# A minibinder against a bacterial ASCH domain-containing protein

Target: MPLHKILLRSRPFNAIKNGTKTVEVRANKKVGRLDYAQVAEGDYMVFINQETGKSVKCLVERVTLYKDVKSLLLAEGVENTLSSGGDLEAGIKSIESITDYKKVIANKGVFAYRIKLIV

Starting binder: QKERNEEMEDRFEKQEDEFEEEYERLVEAYDNGDGDSEELRQFIKRYDAFLYKYELFEASLIGNI

Co-folded model of the target and the binder:
């Protein structure tokens, strides 16, 4: 089964590890070897804390493509998706402020991956 | 201004295109019996190192979401 390695900052990494962040978000784009459209249900995601080198392995339980960030956050839940602790508007702004994200999402959408921590 | 991040992303994308082109040339030479397996192994190491830098850059853009 495919295994996708994803580097994260500590806060989102820790939120996945402690179980509060159960949804990962990526615009429908390719970055290096990671084509986010190729991640399928049943694949694994290994998240690596880029600051510590620690990792956790997750099963991708569900892949959903949304037309925009608002739809994603309403369906998946802001608390499940973002480690920031903000409201819906803060969440939309934080995702859309990522370089290239607003334009790519408008053209190709944004993925939500529901993830289950394995270990 | 976000001009630096956009310029960096463009540079990564261009360099990735160059790596992909060279990879295709090396694989084609290997398939035609003209390839050097050590050259291909060393290229793969350079390509992997580049991809790691690109993934670090992406992580920095995504930040703490």
């Amino acid at each position: 089964m495919p295994l996708h390695k994803i580097l994260l900052r500590s806060r989102p990494f820790n939120a996945i590890k402690n179980g509060t962040k159960t949804v990962e978000v990526r615009a429908n784009k390719k970055v290096g070897r990671l084509d986010y459209a190729q991640v399928a249900e049943g694949d694994y995601m290994v998240f690596i804390n880029q600051e510590t080198g620690k990792s956790v392995k997750c099963l991708v339980e569900r892949v959903t493509l949304y037309k925009d960030v608002k739809s994603l956050l309403l369906a998946e839940g802001v608390e499940n998706t973002l480690s920031s602790g903000g409201d819906l508007e803060a969440g939309i702004k934080s995702i859309e402020s990522i370089t290239d994200y607003k334009k790519v999402i408008a053209n190709k959408g944004v993925f939500a991956y529901r993830i289950k921590l394995i270990v | 201004q976000k001009e630096r991040n956009e310029e960096m992303e463009d540079r990564f994308e261009k360099q990735e295109d160059e790596f992909e082109e060279e990879y295709e040339r090396l694989v084609e030479a290997y398939d035609n019996g003209d390839g050097d397996s050590e050259e291909l192994r060393q290229f793969i190491k350079r390509y992997d190192a580049f991809l790691y830098k690109y993934e670090l850059f992406e992580a920095s853009l995504i930040g703490n979401i």

Every structure and effect on binding here is a computed guess, presumably a reasonable one, rather than a measurement.

## The two helices along the target surface

Round 1. Let's talk about E6P/E58Y, which is predicted to hurt binding badly relative to the baseline, the best design so far (here, the start). Binder E6 rests on target T99, while binder E58 forms a salt bridge with target R26, hydrogen-bonds to Y36 and touches V31. The mutant has no reliable placement. Proline may disturb helix 1 and tyrosine loses the charge, but their effects can't be separated.

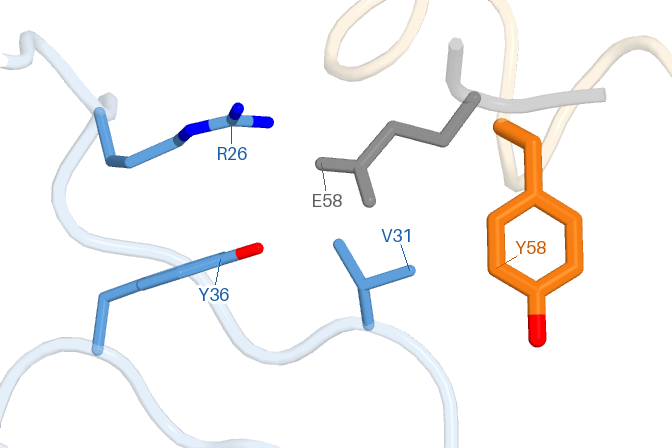
E58Y near target R26, V31 and Y36, with the old side chain gray, the new one orange and target residues blue. In every panel, a dashed line is a polar contact in that particular model; a bond that most other predictions lack is treated as absent in the text.

Round 2. Against the baseline, E58A likely loses heavily on binding, and no convincing complex forms. Alanine can neither pair with target R26 nor hydrogen-bond to Y36, so this single mutation suggests that the glutamate anchors helix 2.

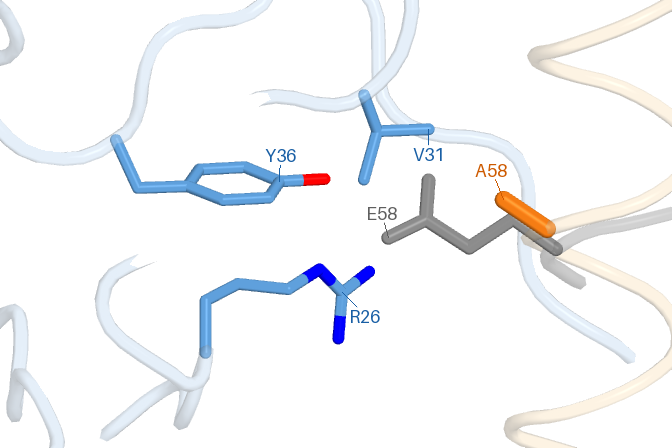
E58A beside target R26, V31 and Y36.

Round 3. E20L/L56M, within the binding region, is predicted to disfavor binding. In the baseline, binder E20 pairs with target K30 and binder L56 lies against target L7. The mutant's position is uncertain; since methionine stays hydrophobic, the lost charge is a plausible but unproven cause.

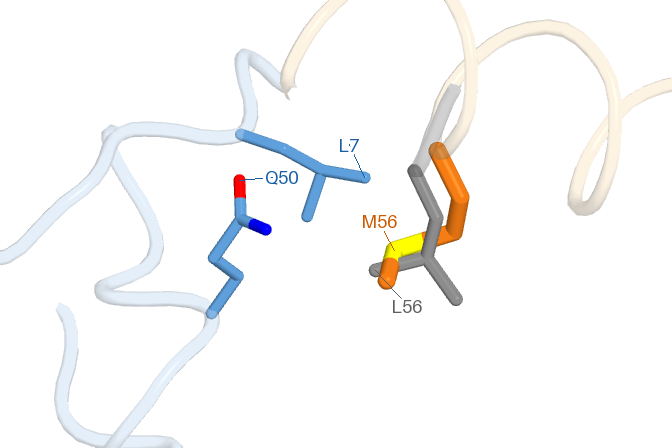
L56M beside target L7 and Q50.

Round 4. E20N/L51I is expected to make the binder far less potent, with no dependable binding mode. The charge facing target K30 goes again, and the leucine against target G32 and R33 becomes beta-branched, which may suit both the helix and that loop less well.

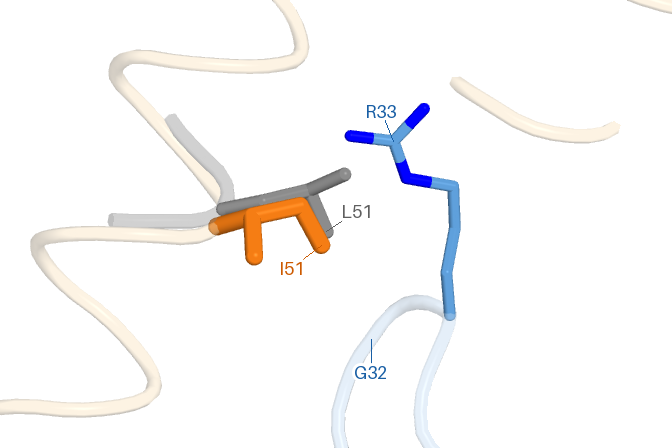
L51I beside target G32 and R33.

Round 5. Were the binder to take on L51Y/L56I, the predicted result would be a large loss of binding. The two leucines meet target G32, R33 and L7, and their replacements can't be placed reliably. A bulky ring at 51 or branching at 56 could spoil the fit.

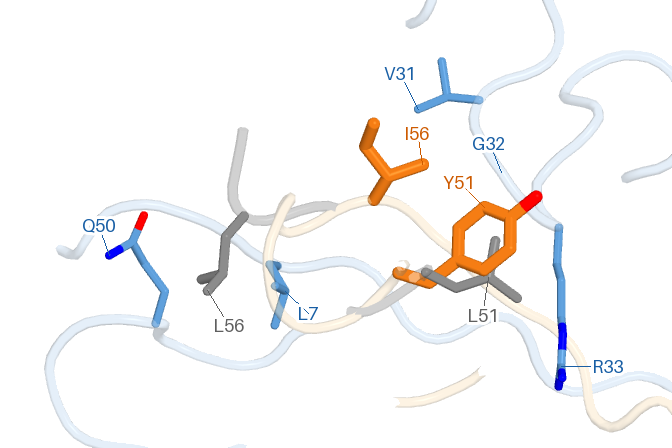
L51Y/L56I laid onto the earlier pose, with target L7, V31, G32, R33 and Q50.

Round 6. In the E6D/E16K variant, modelled recognition of the target is poorer and the placement unclear. Aspartate shortens the side chain that meets target T99. Binder E16 pairs with target K30 and touches G32, so lysine there may turn attraction into repulsion.

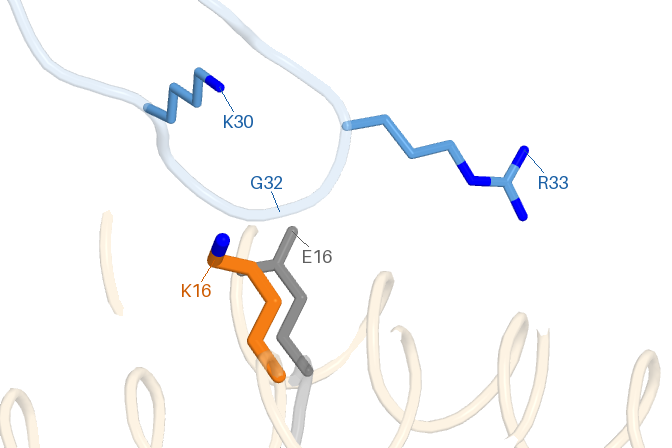
E16K beside target K30, G32 and R33.

Round 7. Consider E13V/A59G, which is predicted to hurt binding severely and leaves the complex ill-defined. Removing binder E13 from beside target D100 ought to ease repulsion, but glycine gives up the methyl that touches target L7. Both new residues are also poorer helix formers, which may contribute.

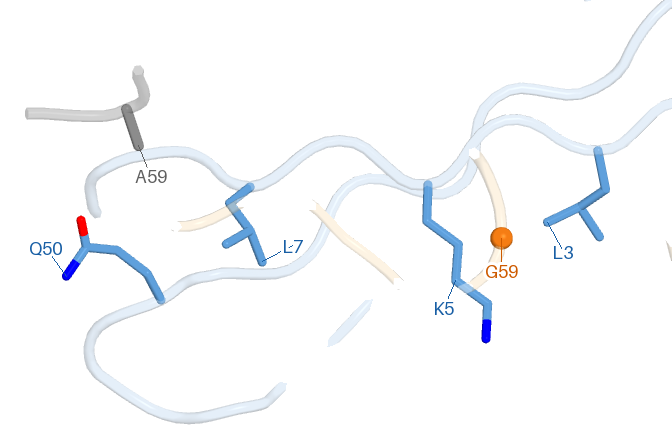
A59G laid onto the earlier pose, with target L3, K5, L7 and Q50.

Round 8. Compared with the baseline, E58I likely loses by a wide margin on binding, again without a trustworthy placement. Isoleucine could in principle cover target V31, but offers no polar partner to R26 or Y36. Hydrophobic bulk appears no better a substitute than alanine.

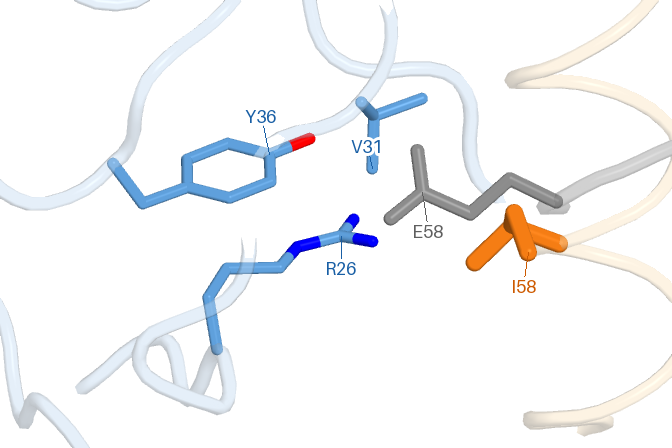
E58I beside target R26, V31 and Y36.

Round 9. Y52I/I62V on helix 2 is computed to disfavor binding, so the start remains the baseline. Binder Y52 covers target L7, and binder I62 sits against target R26 and I98. Smaller side chains may underfill these sites, though the mutant's geometry is too uncertain to tell.

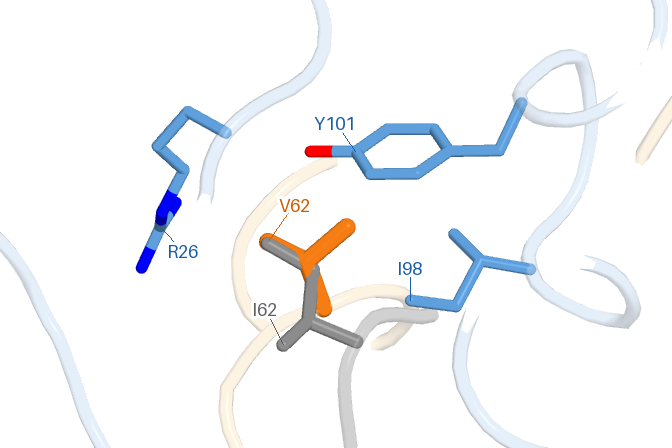
I62V beside target R26, I98 and Y101.

## Helix 1 and the C-terminal region

Round 10. E6Q/E16Q is expected to make the binder more potent, and the pair becomes the baseline. Binder Q6 keeps the contact with target T99 and adds a hydrogen bond to D100. Binder Q16 trades the salt bridge with target K30 for a hydrogen bond to the G32 backbone, and binder E55 gains one to the target's R33 backbone. Unlike carboxylates, amides can donate hydrogen bonds, which may help at either site.

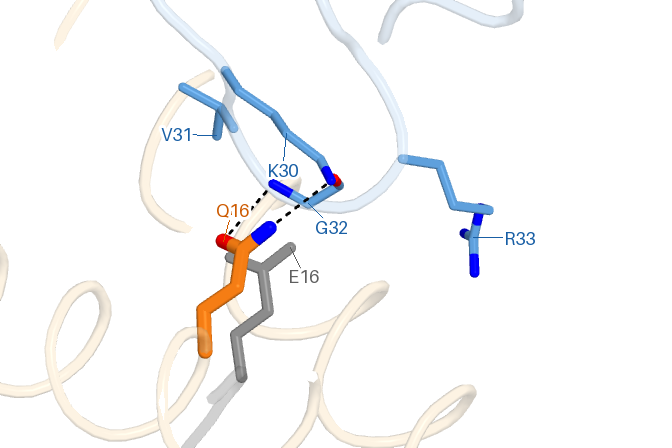
E16Q beside target K30, V31, G32 and R33.

Round 11. Adding E9S/I65L brings a predicted improvement in binding, and both are carried forward. Binder E9 pairs with target K29 but crowds the like-charged D100; serine gives up the pair and hydrogen-bonds to D100. Binder L65 keeps the backbone bonds to target S83 and the packing against L82, S94 and I98, and adds I95. Binder I62 also reaches target Y101. Less repulsion, fuller packing or both could be responsible.

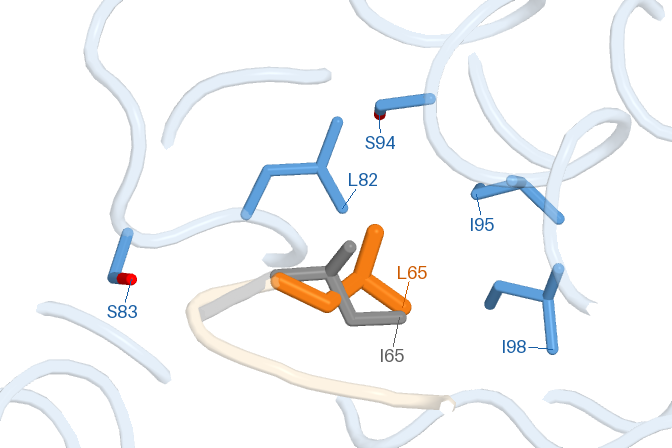
I65L among target L82, S83, S94, I95 and I98.

Round 12. With Y54D/E58D, modelled recognition is far poorer and no clear binding mode emerges. Binder position 54 loses the ring that covers target V31 and G32. Binder D58 keeps its charge but may be too short to reach target R26 and Y36.

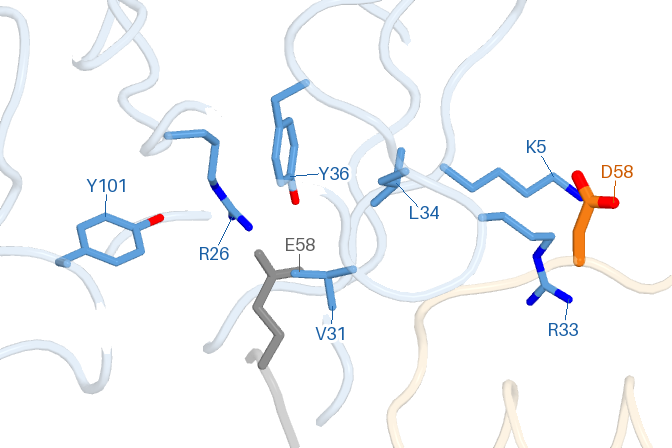
E58D laid onto the earlier pose, with target residues including R26, V31 and Y36.

Round 13. Take N64Q, which leaves predicted binding about the same and isn't kept. The backbone here still hydrogen-bonds to target R11 and S83, and glutamine adds a bond to the R11 backbone. That gain may be offset as binder I62 leaves target Y101 and binder L65 leaves target I98.

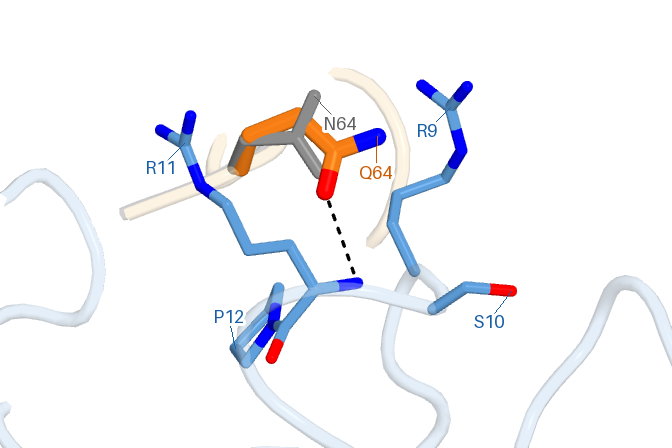
N64Q beside target R9, S10, R11 and P12.

Round 14. Against the baseline, I62M/G63D likely ties on binding, and neither is retained. Methionine keeps isoleucine's contacts with target R26, I98 and Y101, while aspartate leans on target R9, which glycine only grazes. Nearby changes may cancel out: the binder picks up target L8 and S84, but its tail loses contacts with target R11 and S94.

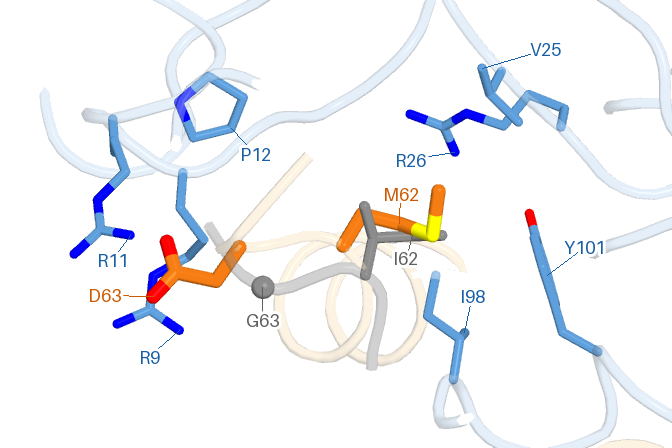
I62M/G63D with target residues including R9, R26, I98 and Y101.

## Around the target's K29 to L34 loop

Round 15. L51E on helix 2 is predicted to favor binding and joins the baseline. Glutamate keeps leucine's packing against target G32 and R33, and adds a salt bridge to R33 and a hydrogen bond to its backbone. An acid seems well suited to this basic loop. Binder Y47 now meets target R33 too, while binder E58 switches from target R26 and Y36 to K29, so its partner can apparently vary.

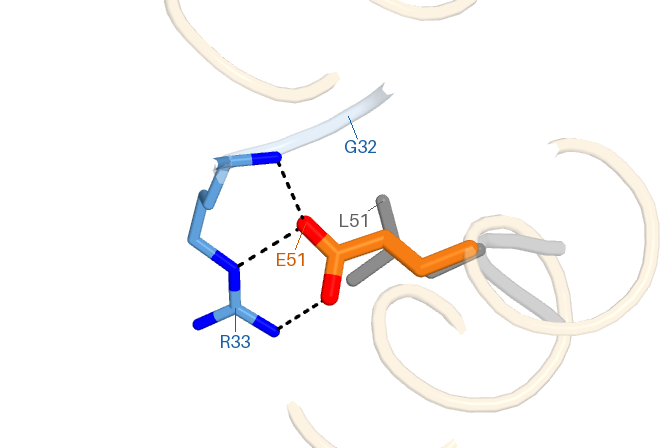
L51E beside target G32 and R33.

Round 16. Q6E/Y54F is expected to leave the binder less potent. Back as glutamate, binder residue 6 loses its hydrogen bond to target D100 and only brushes T99. Phenylalanine preserves the packing against target V31 and G32, which points toward position 6, although the missing hydroxyl can't be excluded.

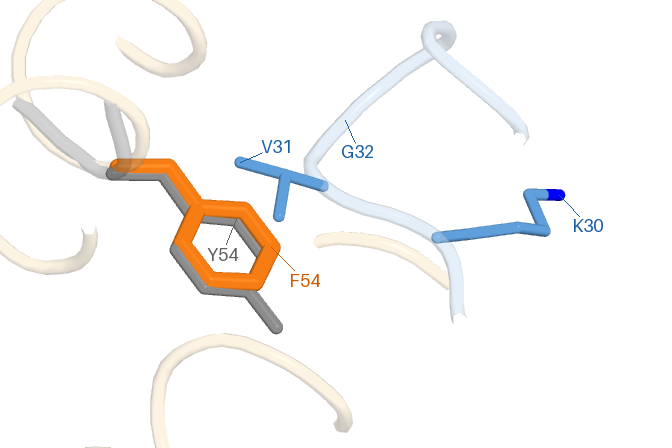
Y54F beside target K30, V31 and G32.

Round 17. Giving the binder Q16S/E55F yields a computed improvement in binding and a new baseline. Serine largely withdraws from target G32. Where binder E55 touches only target L7, phenylalanine spans L7, V31 and L34, a hydrophobic patch that plausibly prefers a ring to a charge. Binder E51 slips off target G32, and binder E58 returns from target K29 to R26 and Y36. Neither mutation is tested alone.

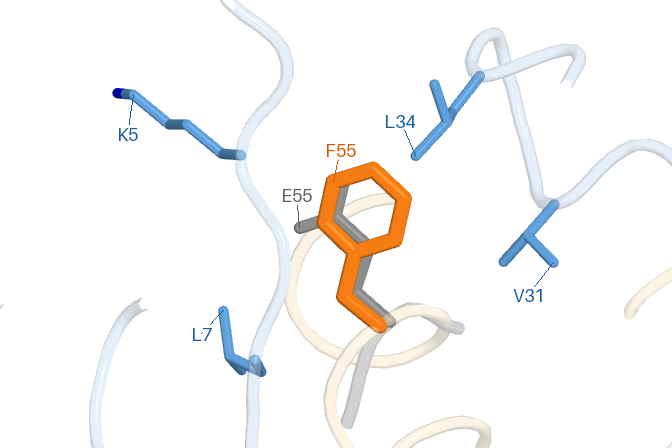
E55F among target K5, L7, V31 and L34.

Round 18. In the E13A/E51H variant, predicted recognition is much poorer. Alanine removes the charge near target D100 but finds no stable contact. Histidine bonds to the backbone of target V31 and R33 and touches L34, yet lacks the R33 salt bridge. That may matter, as may binder Y52 leaving target L7 and binder N64 losing its bond to target S83.

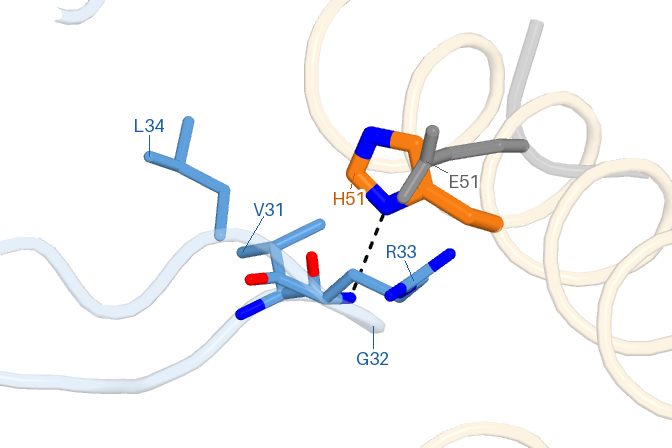
E51H beside target V31, G32, R33 and L34.

Round 19. Let's look at E13Y/L56V, which is predicted to hurt binding. Tyrosine replaces the charge near target D100 and settles on V31, while valine scarcely reaches leucine's partner, target L7. Binder S16 and Y47 gain loop contacts, but binder F55 and E58 lose target V31, and binder Y54 loses target G32. The new packing may come at the expense of better packing.

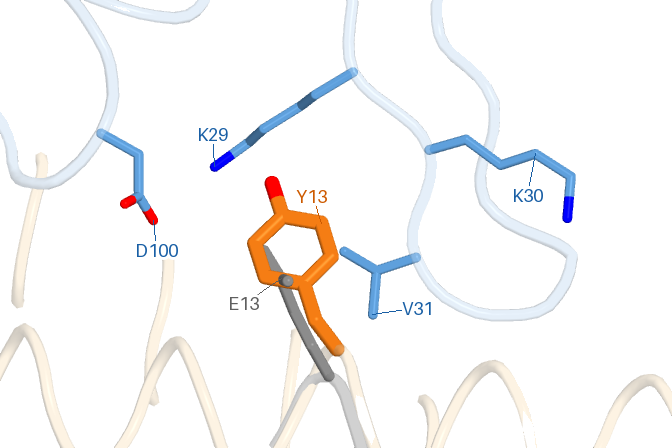
E13Y near target K29, K30, V31 and D100.

## The whole interface

The best design comes from round 17. It carries E6Q/E9S/E16S/L51E/E55F/I65L, has a confidently modelled interface and is predicted to bind far better than the start.

Final binder: QKERNQEMSDRFEKQSDEFEEEYERLVEAYDNGDGDSEELRQFIKRYDAFEYKYFLFEASLIGNL

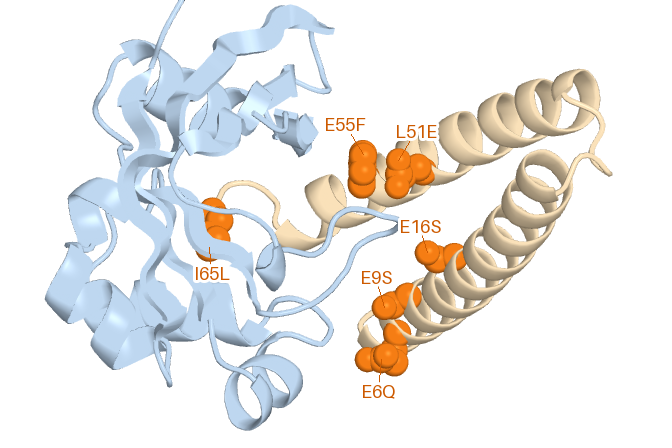
The final complex, with the target pale blue, the binder pale orange and side chains that differ from the start as orange spheres.

The predictions favor a helix 2 that brings acids to the target's basic residues. The clearest cases are binder E58, by target R26 and Y36, and binder E51, which joins binder D48 at target R33. Hydrophobic side chains suit target L7, V31 and L34: rings at binder 52, 54 and 55, with leucine at 56 and alanine at 59. Further along, the models accept isoleucine or methionine at binder 62, either amide at 64 and leucine at 65, with the tail's backbone bonded to target S83.

On helix 1, they favor neutral hydrogen-bonding residues at binder 6 and 9, facing target D100, and probably an acid at binder 20 for target K30. The acid at binder 16 is dispensable.

They argue most firmly against a nonpolar residue at binder 58. Paired mutations also caution against proline or glycine in the helices, acids at binder 6 or 54, lysine at 16 and beta-branched replacements along helix 2. Even binder E13, despite its like-charged neighbour, is best left alone on this evidence, since every pair that replaces it is predicted to bind worse.